Side-Chain Choices in a Minibinder for a Bacterial Synthase

The starting design is an 81-residue minibinder that lays a strand and a helix against bacterial 4-hydroxy-3-methylbut-2-en-1-yl diphosphate synthase. All structures and binding effects described here are predicted by computation, not measured at the bench.

Starting binder: SSSKNKEAEVIIIFGRAKEPPPSEPRPPESPEEAELVEEVTGMMEEVVERTTLPPVKIAVKVRDADEDEDDAYKVKLLPVR

Target, possibly one domain of the enzyme: MVGDVGVGGNNPIRIQSMTTTDTMNTDKTIAQSIRMIEAGCEIVRITAPSVNEAKNLKPILDGIRSRGYRTPLVADIHFTPNAAEFAATIVEKVRINPGNYADRKKFEVHEYSDSSYAEELERIRARFTPLVKICKENGTAMRIGTNHGSLSDRILSRYGDTPIGMVESALEFIRIAEDESYHDMILSMKASNTR

The binder's first strand pairs with the target backbone to backbone, joining binder K6, A8, V10, I12 and F14 to target N193, A191, M189, L187 and M185. Alongside it, the binder's helix sets M43 and V47 against a hydrophobic patch around target V167 and M189. The loop after the strand reaches target D184 and K93, and the loop after the helix meets target E178.

Each candidate makes one substitution in the binder and is compared with the baseline, the best design so far. Only a favored substitution is carried forward.

Problem: What does Y73Q do in the binder's third strand?

Solution: The calculation is indifferent. The tyrosine only grazes target S17 and M18, and glutamine finds no lasting partner. Although the pose shifts, the aromatic ring seems to contribute little.

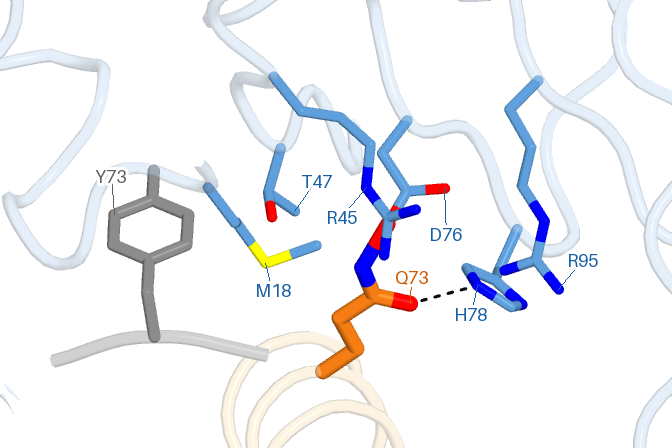
Y73Q, with the old binder overlaid on the new pose, shows the old side chain in gray, the new in orange, and target residues including M18, R45 and R95 in blue. Here and below, any dashes link polar atoms that lie close in one sampled model; the text goes by what most predictions agree on, which may be fewer bonds.

Problem: How does P21I fare in the loop after the first strand?

Solution: It is favored by the calculation and becomes the baseline. Neither residue holds a target contact, but binder D70 gains a salt bridge with target R95. Removing proline's backbone constraint may let the binder settle differently.

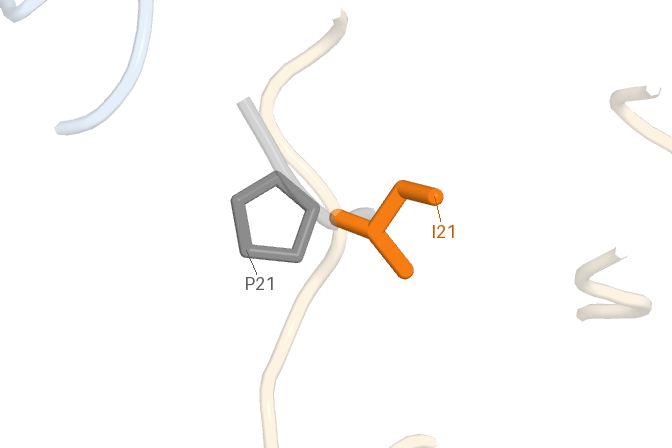
P21I, with no target residue near enough to draw.

Problem: What follows when T52K puts a positive charge just beyond the helix?

Solution: The result is neutral. Lysine keeps the backbone hydrogen bond to target E178 but trades threonine's additional hydrogen bond for packing. The pose shifts, binder L53 loses its hold on E178, and the opposite charges form no salt bridge.

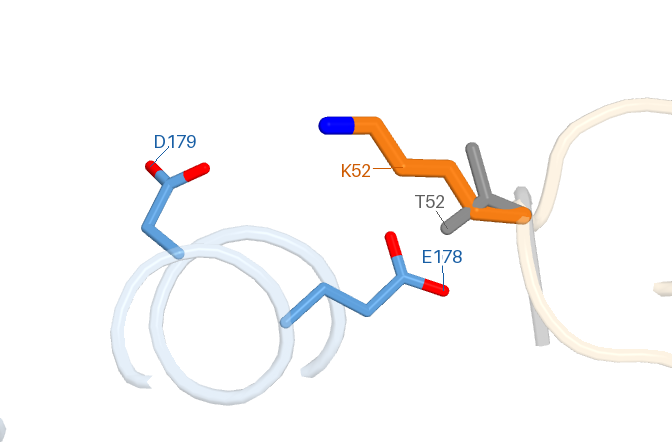
T52K beside target E178 and D179.

Problem: Does D68T, which removes a loop's negative charge, matter?

Solution: The calculation has no preference. Aspartate only brushes target R45, so there is probably little attraction to lose. Threonine makes no stable contact, while binder V75 comes to rest against target S17.

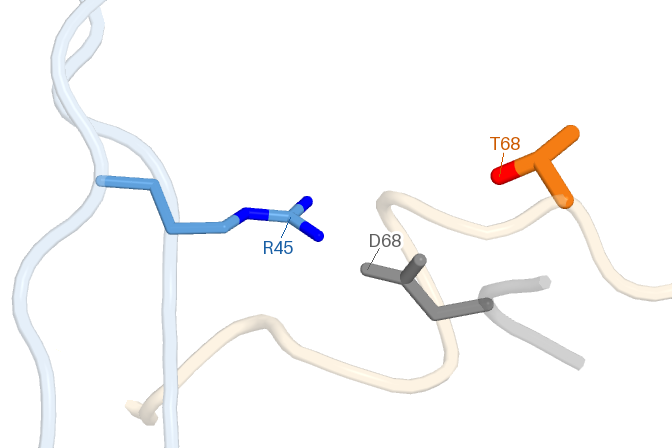
D68T near target R45.

Problem: What happens when E19T shortens and neutralizes a loop side chain?

Solution: The candidate is level with the baseline. Threonine still lies against target I186 but gives up salt bridges to target K93 and R143 and a hydrogen bond to target Q16. The pose moves, and binder L53 loses its backbone bond to target E178. The contacts do not explain why these losses are tolerated.

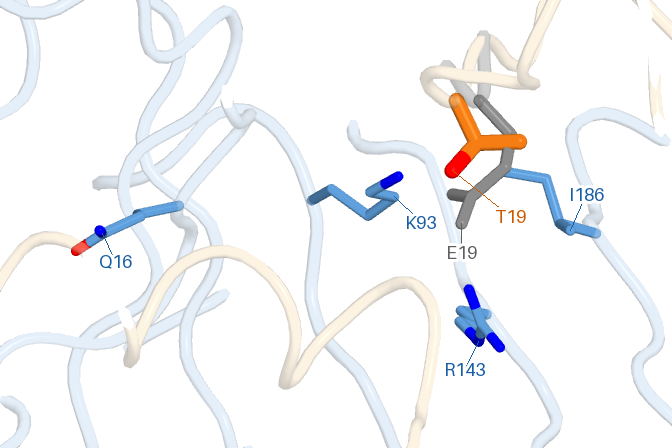
E19T among target Q16, K93, R143 and I186.

Problem: How does the helix respond to L36A?

Solution: The substitution is neither favored nor disfavored. Leucine rests on target A191 and S192, which alanine scarcely reaches. In the shifted pose, binder K6 and L53 lose backbone bonds to the target, while binder T52 gains packing on target E178. Alanine's preference for helices may offset the losses.

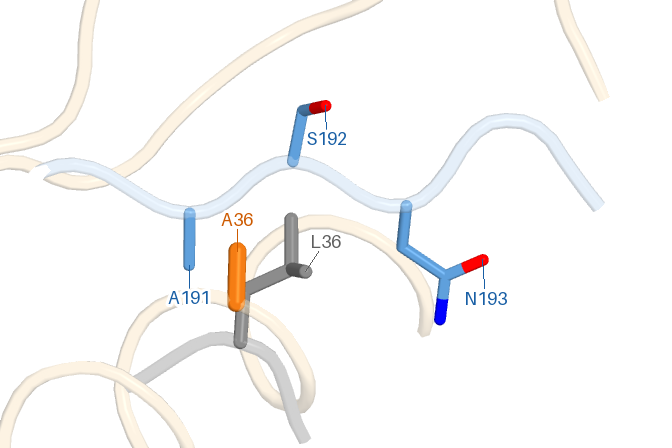
L36A beside target A191, S192 and N193.

Problem: What comes of K74L in the third strand?

Solution: The calculation favors it, and it joins P21I in the baseline. Lysine skims target I13, R14 and Q16, whereas leucine has no persistent contact. Elsewhere, binder P22 and D68 gain packing on target I15 and R14 respectively, binder T51 exchanges packing on target I174 for a hydrogen bond to target E178, and binder D70 loses its bridge to target R95. Removing a positive charge near target R14 plausibly helps the neighboring loops settle.

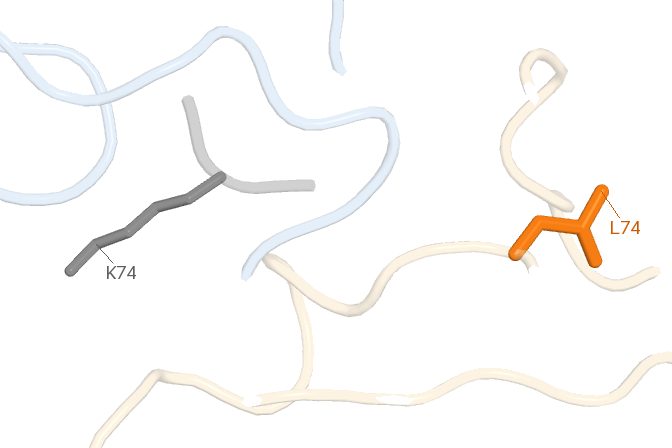
K74L, with the old binder overlaid on the new pose and no target residue close enough to draw.

Problem: With K74L in place, how does T52K compare?

Solution: Again the calculation is indifferent. The backbone bond to target E178 survives, packing replaces the other hydrogen bond, and binder E9 gains contact with target S188. Lysine offers no predicted advantage in either background.

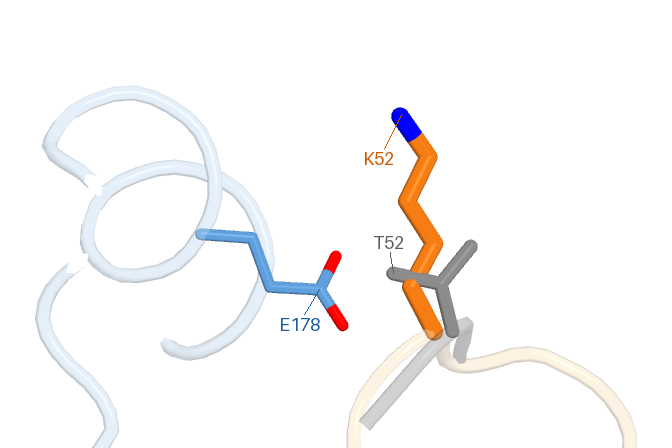
T52K beside target E178.

Problem: What does P20I do in the loop after the first strand?

Solution: It leaves the ranking about unchanged. Isoleucine keeps proline's contacts with target E42 and I43 but not I15. Binder P22 also leaves target I15, and binder D68 and D70 stop packing against target R14. Replacing a proline in this loop is evidently no general recipe for improvement.

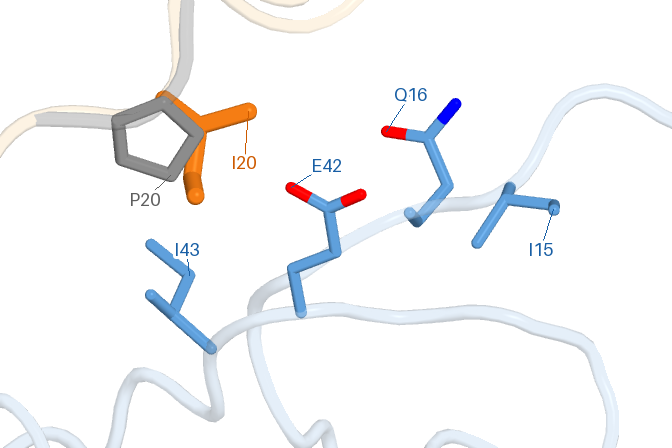
P20I with target I15, Q16, E42 and I43.

Problem: How does E7W, a bulky aromatic substitution in the first strand, fare?

Solution: The calculation rates the two designs alike. Tryptophan retains packing on target K190 and S192 and adds target H148 and A191, but forfeits glutamate's salt bridge to K190. The broader contact may simply balance the lost charge pair.

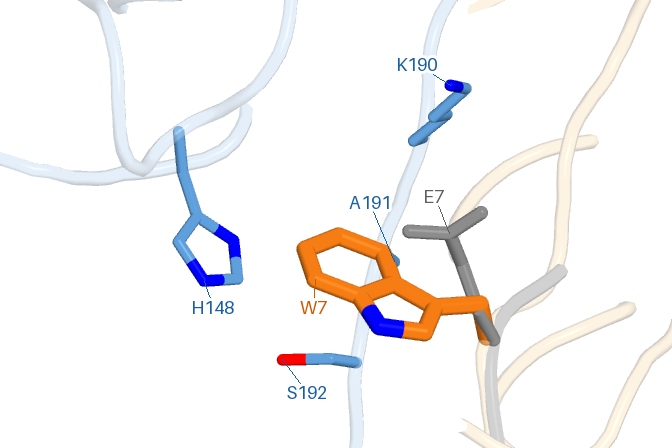
E7W with target H148, K190, A191 and S192.

Problem: How does the helix respond to L36P?

Solution: It is strongly disfavored by the calculation, so the baseline stands. Leucine lies against target A191, S192 and N193, but with proline no reliable pose emerges. Since alanine is tolerated here, lost bulk is an unlikely cause. Proline lacks the amide hydrogen used in helical hydrogen bonding and probably distorts the helix.

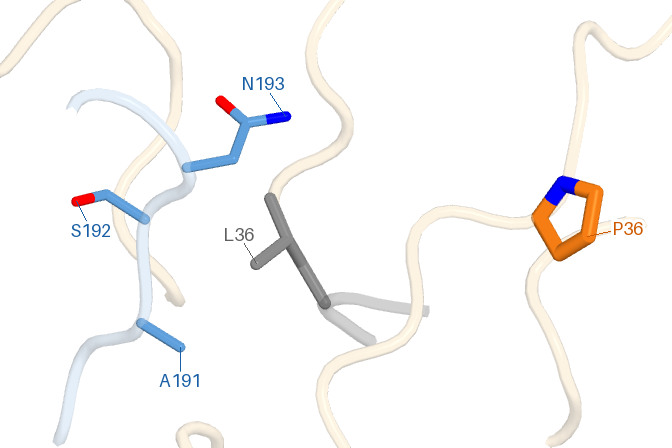
L36P overlaid on the earlier design's pose, beside target A191, S192 and N193.

Problem: What happens when M44A trims a side chain farther along the helix?

Solution: This candidate is favored by the calculation and becomes the baseline. Both residues make only glancing contact with target M189, so the contacts leave the gain unexplained. Perhaps a small, helix-forming residue fits better than a long, flexible one that does little at the interface.

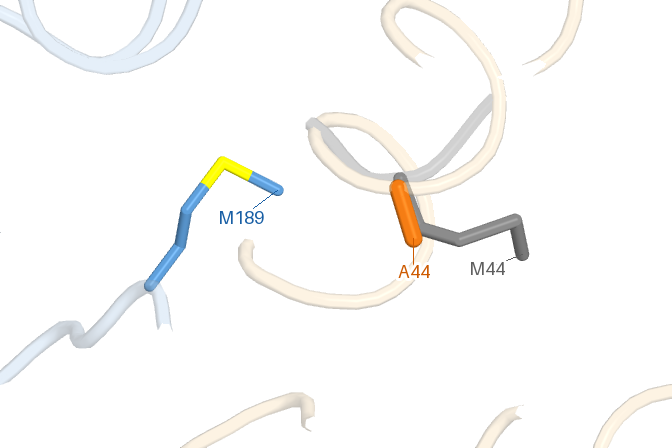
M44A near target M189.

Problem: What does lengthening a helix side chain with V47M do?

Solution: The outcome is neutral. Valine already meets target V167, L187 and M189, and methionine extends that reach to A170, L171 and I174. The cost of ordering a flexible side chain may cancel the extra hydrophobic packing.

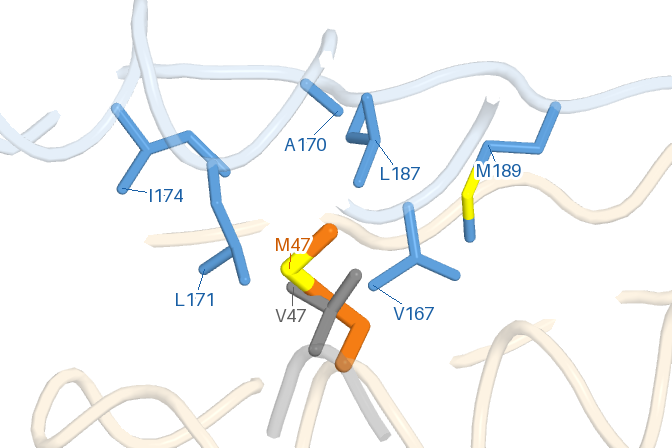
V47M among target V167, A170, L171, I174, L187 and M189.

Problem: What follows when T52D puts a negative charge just beyond the helix?

Solution: The calculation shows no preference. Threonine's hydrogen bonds to target E178 disappear, and aspartate hardly touches that residue, as might be expected of like charges. Together with the lysine candidates, this suggests those bonds are dispensable.

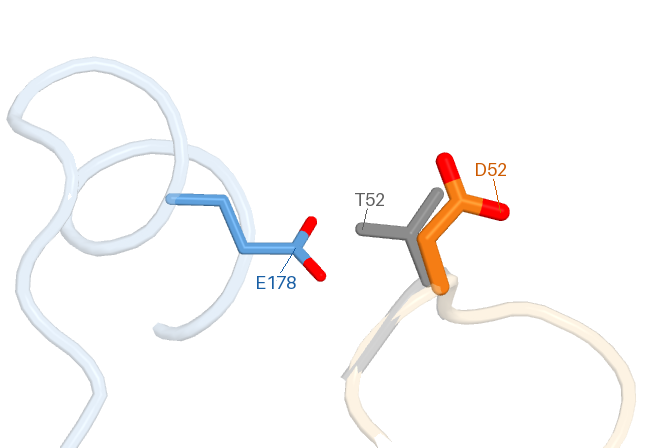
T52D beside target E178.

Problem: How does D70A fare in the loop before the third strand?

Solution: It ranks alongside the baseline. Aspartate by now contacts target Q16 and forms a salt bridge with target R45, while alanine merely brushes target R14. The aspartate's changing partners across baselines suggest a loosely held interaction.

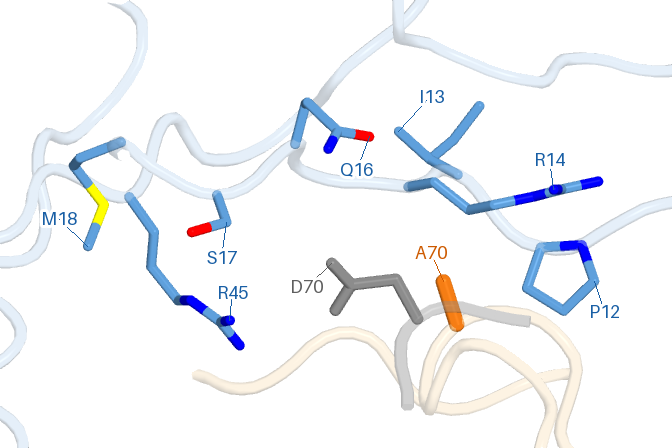
D70A near target R14, Q16 and R45.

Problem: And what of the neighboring substitution D71S?

Solution: It is neither favored nor disfavored. A salt bridge with target R14 dwindles to a light touch, and binder D68 loses its packing there. Other acidic residues in this loop may preserve the overall attraction.

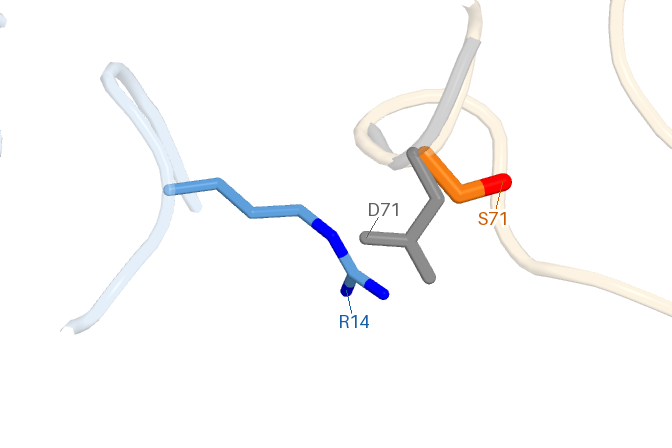
D71S beside target R14.

Problem: What does the more polar I11T do in the first strand?

Solution: The calculation finds little difference. Isoleucine leans on target S188, whereas threonine only grazes target I186 and L187. Both are beta-branched and suit a strand, which may matter more here than side-chain packing.

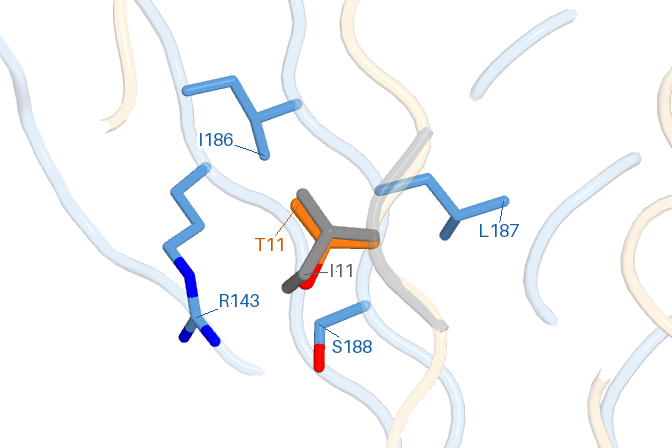
I11T with target R143, I186, L187 and S188.

Problem: What happens when K6E reverses a charge at the start of that strand?

Solution: The result is neutral. The backbone hydrogen bonds to target N193 persist, and glutamate adds another hydrogen bond to the same residue. This position appears to work mainly through its backbone, which either residue supplies.

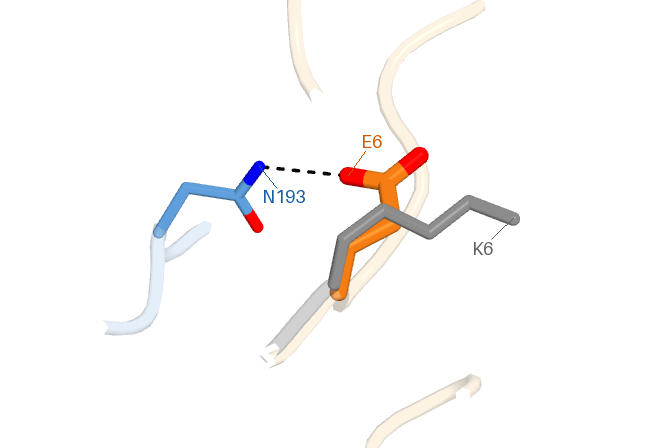
K6E beside target N193.

The best design in the series carries P21I, K74L and M44A, and the calculation favors it over the start by a large margin, with a confidently predicted interface.

Its sequence: SSSKNKEAEVIIIFGRAKEPIPSEPRPPESPEEAELVEEVTGMAEEVVERTTLPPVKIAVKVRDADEDEDDAYLVKLLPVR

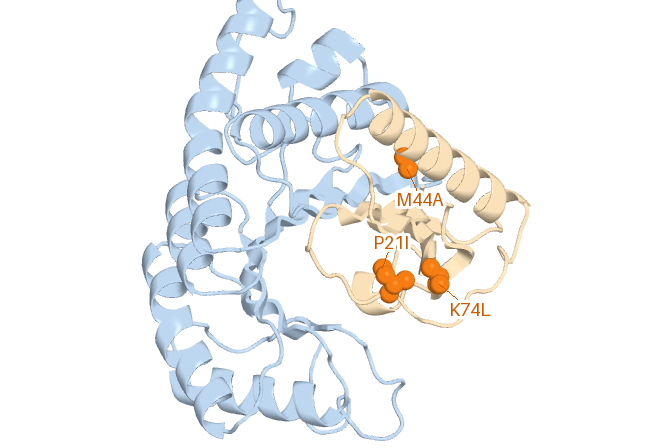
The whole final complex, with the target pale blue, the binder pale orange, and the side chains changed by P21I, M44A and K74L as orange spheres.

What, then, does this target want? The predictions favor a binder whose strand pairs with target M185 through N193, with hydrophobic V10, I12 and F14 lying on target M189, L187 and M185. Beside it, an intact helix presents nonpolar M43 and V47 to the patch around target V167, with methionine also acceptable at position 47. Binder E9, R16 and R50 supply charges complementary to target R143, D184 and E168. Apart from V47, these binder residues are never varied, so their importance is inferred from the modelled contacts.

The favored substitutions lie at the margins of the interface: isoleucine at binder position 21, alanine at 44, and leucine in place of lysine at 74. Extra bulk at 7 or 47 brings no predicted gain, and the salt bridges from 19, 70 and 71 can each be given up singly. What the predictions clearly advise against is proline at helix position 36.